Minibinder variants against ribose 1,5-bisphosphate phosphokinase PhnN

Target sequence: MTGRLIYLMGPSGSGKDSLLQAAREPLALRGCRIVRRVITRSAEAVGEDAQAVTPAQFDTLERASAFAMSWRANGLCYGIPVQIDEWLAQGYDVLVNGSRGYLAQARRRYPDLLAVLLGVQPEVLRQRLLARGRESPEEIEARLARNAEFAAGLEGPLFQLDNSGELDDTVRALLAWLGGDRACA

Starting binder, the initial template: QDDEEDEIIKRYAKEIKEFLRRRGYSGRELSRSEERRLVKILYALAKAGLPFSIEDVYDFFFN

Co-folded model of the target and the binder:
């Protein structure tokens, strides 16, 4: 019995890193593993639990077929270790912190992947950014516009996961979606 | 795959197994396919002259 691949996407500021931190143990208890990404930058700079490598190391790993999925974005390289294929074959679900731009290619390799878009309602995000006081009103509106456009190019089945409330509620919603609501639909 | 039949890869697999046993690492036995992947990755990095740690590569790809 093959596990499911969960392909999590979300714009900057959607709370992906916090969600992954909070969800790691509850997901593990349900047989779902969050895979660490290989990235050509320091993991300390972004708060993501990732393996940082040099570009030369990345290219060597890619040529050695170490990645199930790999892509370039914003001057960086991202790789998903091919170990996920072994986990899926063993019946574990696997959650990937994925790229919007790579989704179509990911679906060619994993036709049954479950795409998840993490988001924050625009008014909630506006109020959070205003309360912080670090950005100008113009910067806030530009960020909201970019976030609104994040979903526009996505095609195919997509679960929209709302992170506008408490983080625990978002974790619970993710677990409920994985554990039961899909089987009942 | 032809890579799993390579005598160089078999030699690296033997060295890595010995290294893991000496460290008392996890006790989890690698499947044949996992072993081949780990050895192939470490061999590719070593052949390219790039710095690496067997523990870091193993921990990352198999934990």
């Amino acid at each position: 019995m093959t596990g499911r691949l969960i392909y999590l996407m979300g714009p900057s500021g959607s709370g992906k890193d916090s969600l992954l931190q909070a969800a790691r143990e509850p997901l593990a208890l349900r047989g779902c593993r969050i895979v660490r990404r290989v990235i050509t930058r320091s993991a300390e700079a972004v708060g993501e639990d990732a393996q940082a490598v040099t570009p030369a190391q990345f290219d060597t790993l890619e040529r050695a077929s170490a990645f199930a999925m790999s892509w370039r974005a914003n001057g960086l390289c991202y790789g998903i270790p091919v170990q996920i294929d072994e986990w899926l074959a063993q019946g574990y679900d696997v959650l990937v912190n994925g790229s919007r731009g790579y989704l179509a290619q990911a679906r060619r390799r994993y036709p049954d992947l479950l795409a998840v878009l993490l988001g924050v309602q625009p008014e909630v995000l506006r109020q959070r950014l205003l309360a912080r006081g670090r950005e100008s009103p113009e910067e806030i509106e530009a960020r909201l516009a970019r976030n609104a456009e994040f979903a526009a190019g996505l095609e195919g089945p997509l679960f929209q996961l709302d992170n506008s409330g408490e983080l625990d509620d978002t974790v619970r919603a993710l677990l409920a979606w994985l554990g039961g609501d899909r089987a009942c639909a | 795959q032809d890579d799993e039949e390579d005598e160089i890869i078999k030699r690296y697999a033997k060295e890595i197994k010995e290294f893991l046993r000496r460290r008392g690492y996890s006790g989890r036995e690698l499947s044949r396919s996992e072993e081949r992947r780990l050895v192939k990755i470490l061999y590719a990095l070593a052949k390219a002259g790039l710095p690496f740690s067997i523990e870091d590569v193993y921990d990352f790809f198999f934990n």

All structures and binding effects described here are computed, not measured.

1. The binder mutations are R28→V + F61→L. Loop residue R28 grazes target Q83, and F61, in helix 3, rests against target L61 and P81. The variant is inferior by the score and cannot be placed reliably on the target. Leucine may fill the aromatic ring's space poorly, but either mutation could be responsible.

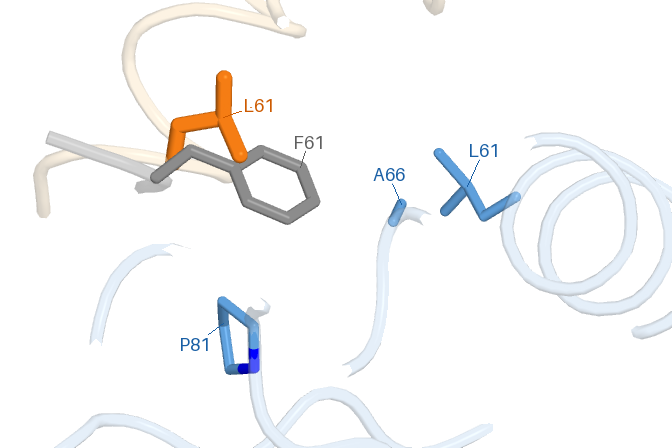
F61→L beside target L61, A66 and P81, with the old side chain gray, the new one orange and target residues blue. These views use one predicted model apiece and draw its polar contacts as dashes; the description keeps to bonds found in a majority of the models.

2. In A48→G + L50→F, A48 of helix 2 lightly touches target T60, while loop residue L50 lies against helical target residues A56 and Q57. The pair is predicted to be harmful. Its binding position is uncertain; glycine may loosen the helix, or phenylalanine may be too bulky.

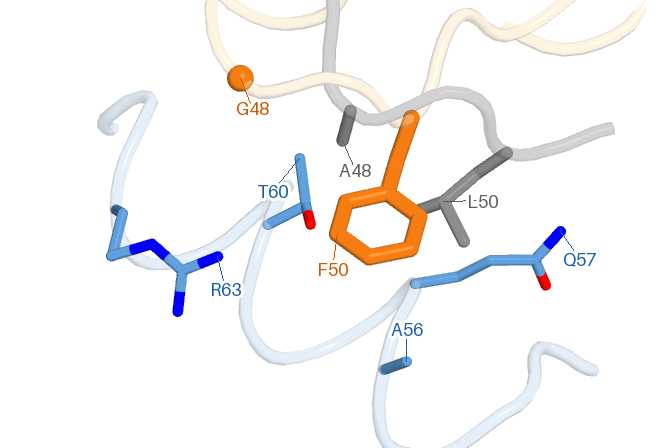
L50→F + A48→G near target A56, Q57, T60 and R63.

3. F60→L + N63→G changes a helix 3 ring that contacts target loop residues R36, V38 and Q51, and a terminal residue that brushes target W87. The change is predicted to be harmless but brings no gain, so the template stays. Binder L60 retains only target V38, and G63 has no lasting contact, suggesting that the ring is dispensable.

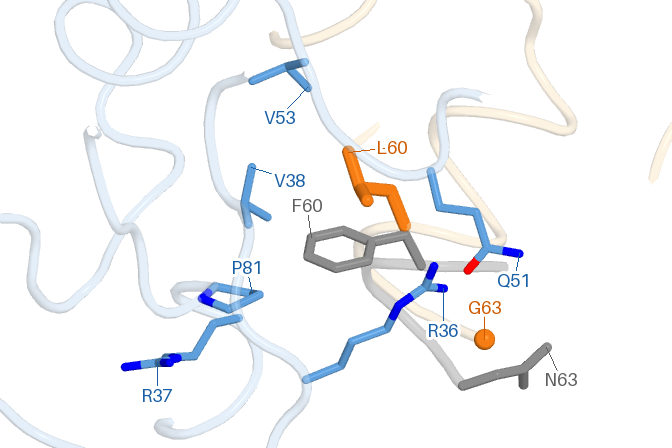
F60→L + N63→G near target R36, V38, Q51 and P81.

4. A44→H + F61→D alters a helix 2 alanine skimming target T60 and A64, and the ring against target L61 and P81. By the score, this variant is far inferior. No dependable binding arrangement emerges. A charge on a nonpolar patch is probably costly, and histidine may add crowding.

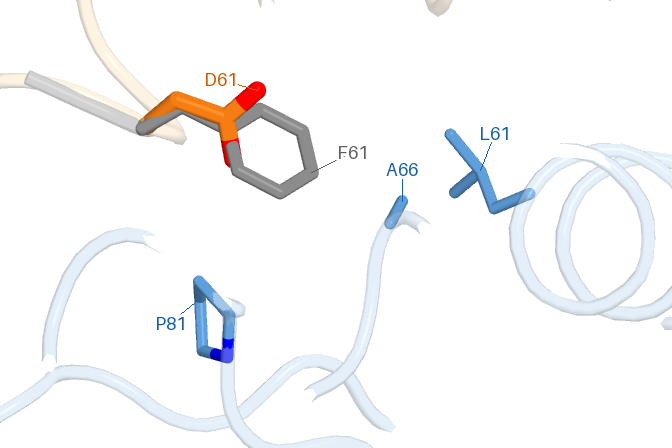
F61→D, laid onto the template's pose, near target L61, A66 and P81.

5. S33→A + L50→I replaces a helix 2 serine hydrogen-bonded to target E86 and the leucine against target A56 and Q57. The prediction is that this is harmful. The placement becomes uncertain. Alanine cannot make the side-chain hydrogen bond, and isoleucine's branching may suit the loop poorly.

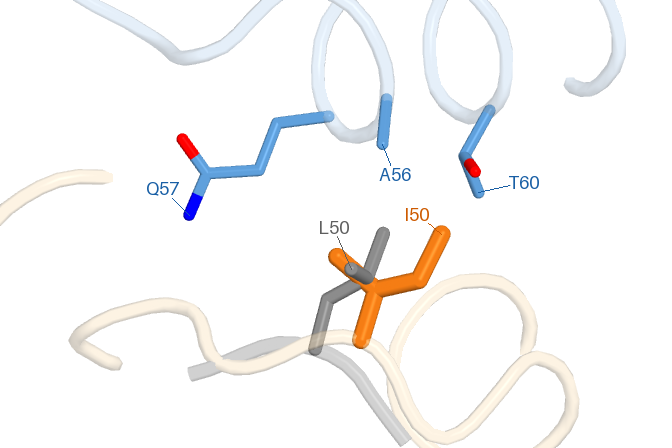
L50→I beside target A56, Q57 and T60.

6. F60→I + N63→Q changes the ring against target R36, V38 and Q51 and the residue brushing target W87. The variant is far superior by the score and becomes the template. Binder I60 contacts target Q51, Q63 still only brushes target W87, and binder F61 gains target F67. A smaller neighbor may let F61 settle better, although leucine gave no such benefit in variant 3 and the contacts leave the large gain mostly unexplained.

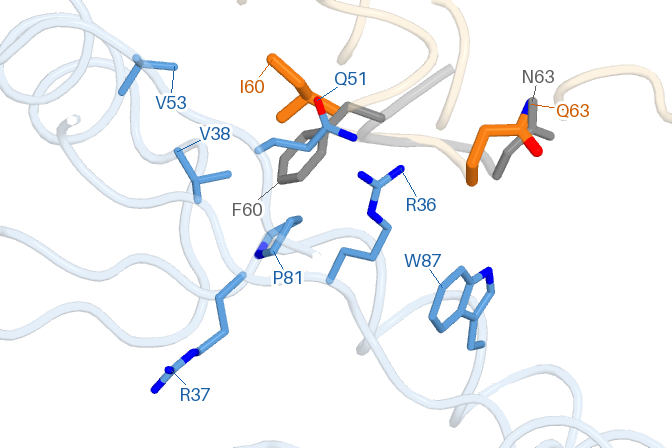
F60→I + N63→Q near target R36, V38, Q51 and W87.

7. Before A48→D + F61→I, the alanine grazes target T60 and the ring contacts target L61, A66, F67 and P81. The pair is predicted to be harmless, scoring about level, and is not kept. Binder D48 forms a hydrogen bond with target T60 and a salt bridge with target R63, while I61 makes only glancing contacts. The polar gains may offset the lost packing.

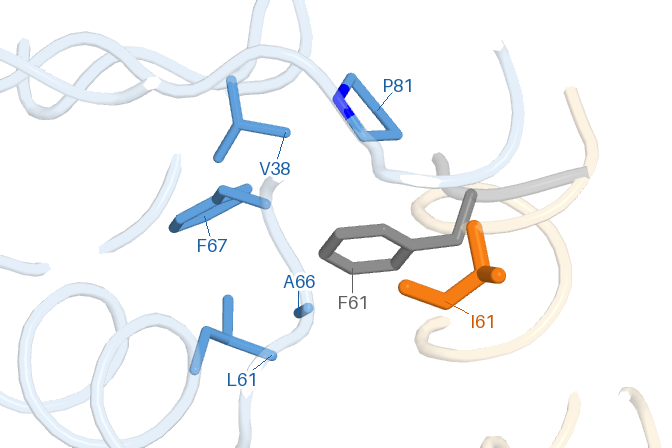
F61→I near target L61, A66, F67 and P81.

8. S31→R + R37→H + F61→A involves a loop serine just reaching target E86, a helix 2 arginine that contacts target V82 and hydrogen-bonds to target Q83, and the ring against target L61, A66, F67 and P81. Together they are predicted to be very harmful. The complex is poorly defined, plausibly because two substantial contact residues shrink at once.

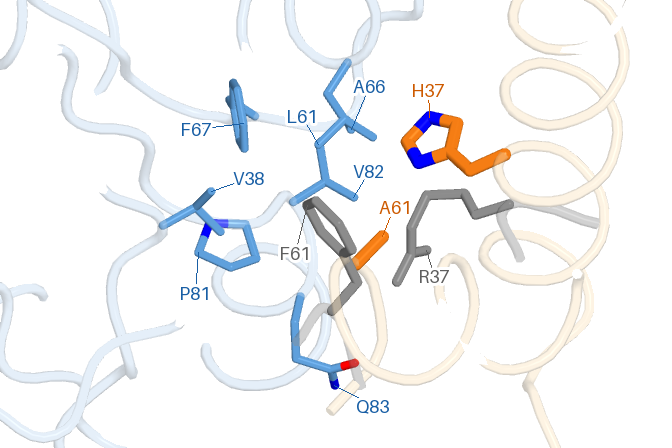
F61→A + R37→H near target L61, F67, P81, V82 and Q83.

9. R28→V + S31→P changes two loop residues in marginal contact with target Q83 and E86, respectively. The score rates the variant far inferior. It has no trustworthy placement, which such light contacts do not explain. Valine and proline may distort the loop leading into helix 2.

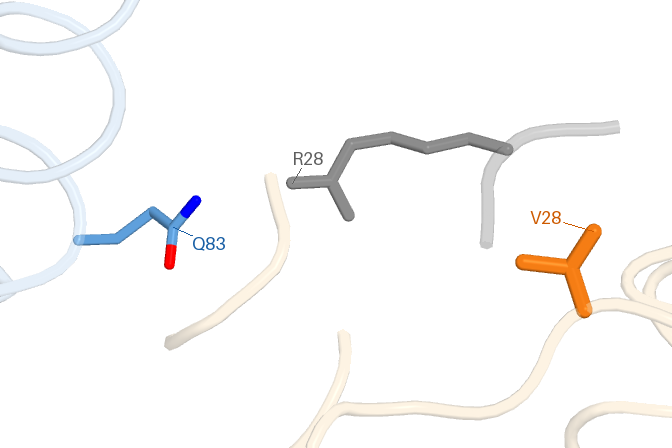
R28→V, laid onto the template's pose, near target Q83.

10. E5→D + Y43→V + F52→M affects helix 1, helix 2 and a loop, at residues with no persistent target contact. This combination is predicted to be helpful and is carried forward. Binder M52 now lies against target V53 and Q57, while D5 and V43 make no lasting contact and binder S33 loses its bond to target E86. Flexible methionine may reach a surface the ring could not, though its contribution is not isolated.

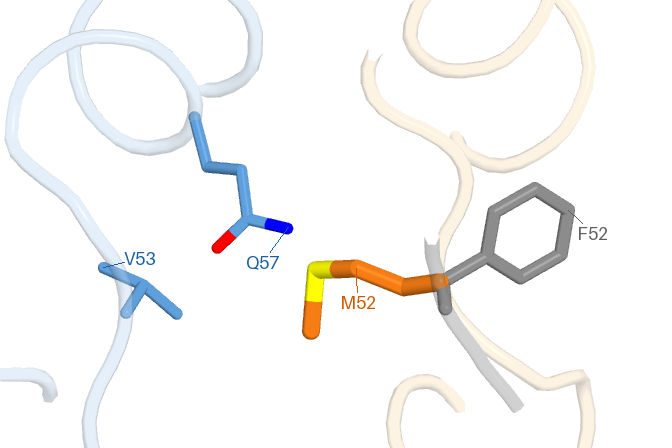
F52→M beside target V53 and Q57.

11. In M52→L + F61→Y, the methionine contacts target V53 and Q57, and the ring contacts target V38, L61, A66, F67 and P81. The result is far inferior by the score. Binder L52 keeps only target Q57. Y61 hydrogen-bonds to the backbone of target A66 and contacts target P81 and Q83, but loses target V38, L61 and F67. Its hydroxyl may pull the ring off the nonpolar patch.

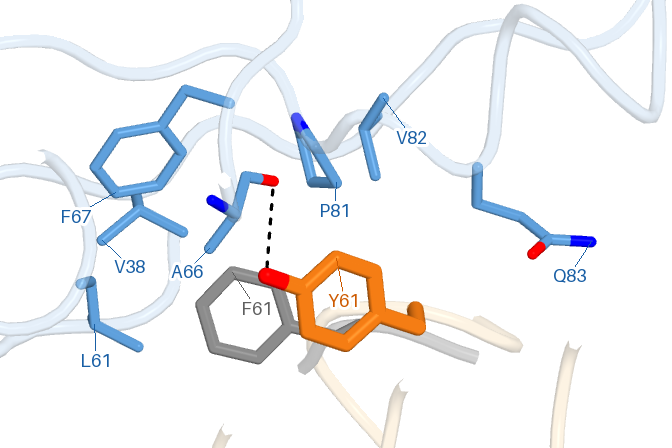
F61→Y near target V38, L61, A66, F67, P81 and Q83.

12. L45→F + A48→G changes two helix 2 residues: the leucine meets target Q57, T60 and L61, and the alanine meets target T60. A strongly harmful effect is predicted. Binder F45 keeps the same partners, but G48 has none, binder M52 loses target V53, and binder F61 loses target V38 and F67. Extra bulk or a looser helix may disturb the surrounding fit.

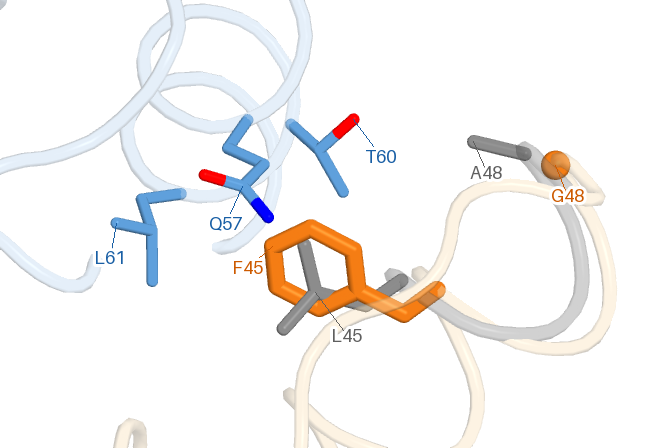
L45→F + A48→G against target Q57, T60 and L61.

13. R28→L + E34→Y + D59→N replaces a residue grazing target Q83, a helix 2 glutamate near the like-charged target E86, and a helix 3 aspartate grazing target Q51. The variant scores as inferior. Binder L28 makes no lasting contact, Y34 hydrogen-bonds to target Q83, and N59 forms a backbone hydrogen bond with target R36. These bonds and the charge relief may be outweighed by losses at binder K40, L45 and F61.

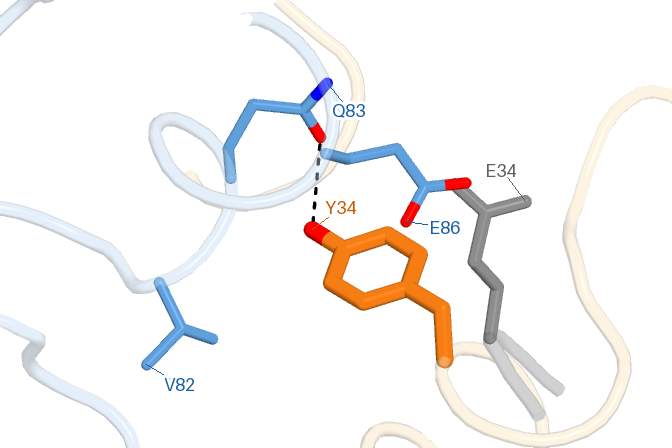
E34→Y near target V82, Q83 and E86.

14. R37→K + F62→N alters the arginine that contacts target V82 and forms a salt bridge with target E86, and a helix 3 ring brushing target Q83. The pair is predicted to be harmful. Binder K37 keeps target V82 but loses the bridge, while N62 still brushes target Q83. Lysine preserves the charge, so arginine's reach and forked tip may be what matters.

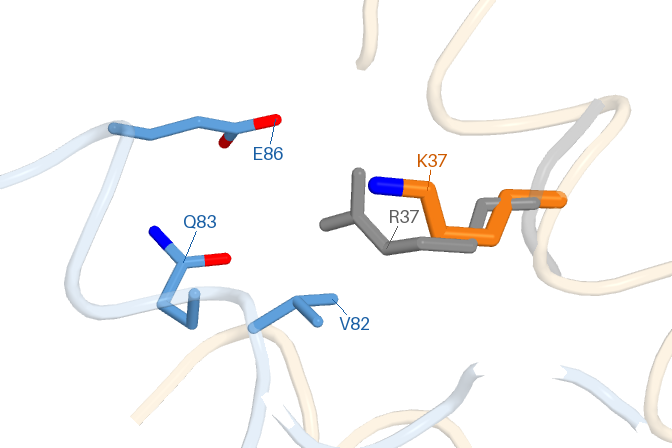
R37→K near target V82, Q83 and E86.

15. A48→E + F61→Y changes the alanine against target T60 and the ring against target V38, L61, A66, F67 and P81. By the score it is far inferior. Binder E48 contacts target T60 without the salt bridge aspartate made. Y61 again bonds to the backbone of target A66 and loses target V38, L61 and F67. The repeat of variant 11 points to tyrosine as the likely cause.

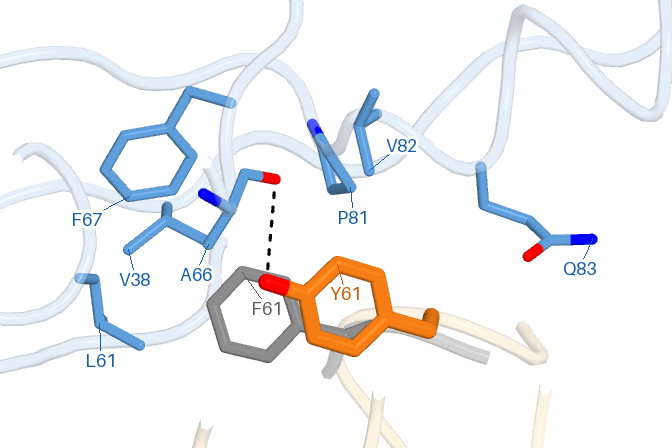
F61→Y near target V38, L61, A66, F67 and P81.

16. R28→Q + I41→A replaces the arginine grazing target Q83 and a helix 2 isoleucine against target A66. The variant is superior by the score and becomes the template. Binder Q28 has no lasting contact, and A41 just touches target L61. Binder I60 gains target V38 and P81 and binder F62 gains target Q83, although binder F61 loses target V38 and L61. A smaller residue 41 may let helix 3 reseat, but the two mutations are not tested separately.

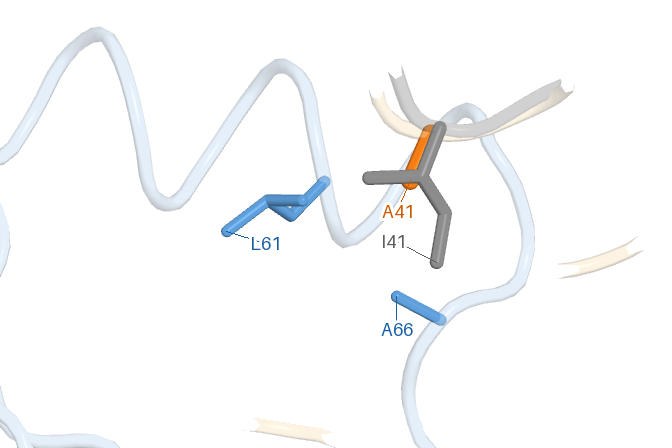
I41→A near target L61 and A66.

17. In R37→H + P51→D + F61→I, the arginine engages target V82, Q83 and E86, the loop proline skims target Q57, and the ring rests on target A66. The set is predicted to be harmful. Binder H37 retains only target V82, D51 has no lasting contact, and I61 keeps target A66. Histidine, shorter and mostly uncharged, probably cannot replace arginine's hydrogen bond and salt bridge.

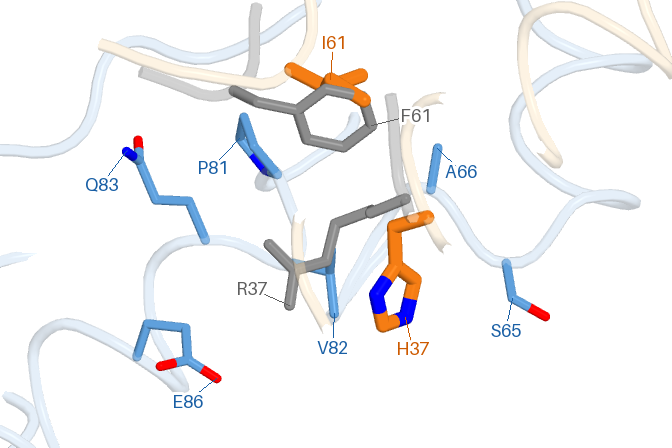
F61→I + R37→H near target A66, V82, Q83 and E86.

18. R37→H + F61→I + F62→Y changes the same arginine and ring, plus the phenylalanine against target Q83. This variant is far inferior by the score. Binder H37 again loses both polar links, while I61 and Y62 keep their partners. Binder E34 also loses its hydrogen bond to target Q83, which may help explain the steeper drop than in variant 17.

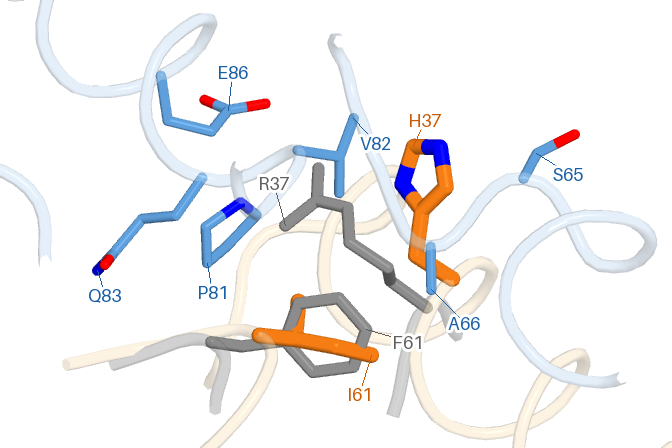
F61→I + R37→H near target A66, P81, V82, Q83 and E86.

The best design is variant 16, far superior to the start by the score and with a confidently predicted interface. It carries E5→D + R28→Q + I41→A + Y43→V + F52→M + F60→I + N63→Q.

Final sequence: QDDEDDEIIKRYAKEIKEFLRRRGYSGQELSRSEERRLVKALVALAKAGLPMSIEDVYDIFFQ

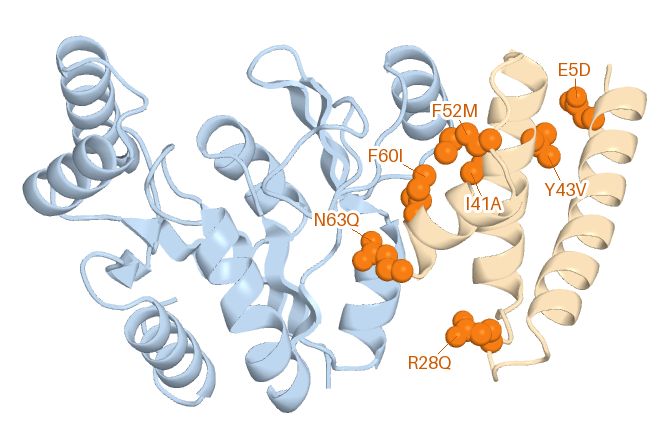
The final complex, with the target pale blue, the binder pale orange and side chains that differ from the start as orange spheres.

Against PhnN, the predictions favor nonpolar packing flanked by polar links. Binder L45, L50 and M52 cover the target surface from V53 to L61, which appears to suit medium-sized aliphatic or flexible side chains. Binder I60 meets target V38, Q51 and P81, and F61 rests on target A66, where phenylalanine is the best-supported choice. At target V82, Q83 and E86, the predictions favor arginine at binder position 37, supported by E34 and F62 at target Q83. Binder K40 contacts target A64, Q63 hydrogen-bonds to the backbone of target R36, and a small residue suffices at binder position 41.

The predictions argue against tyrosine, aspartate or alanine at binder position 61, histidine or lysine at 37, phenylalanine at 45 or 50, glycine at 48 and valine at 28. Every mutation is tested alongside others, so these preferences remain inferences.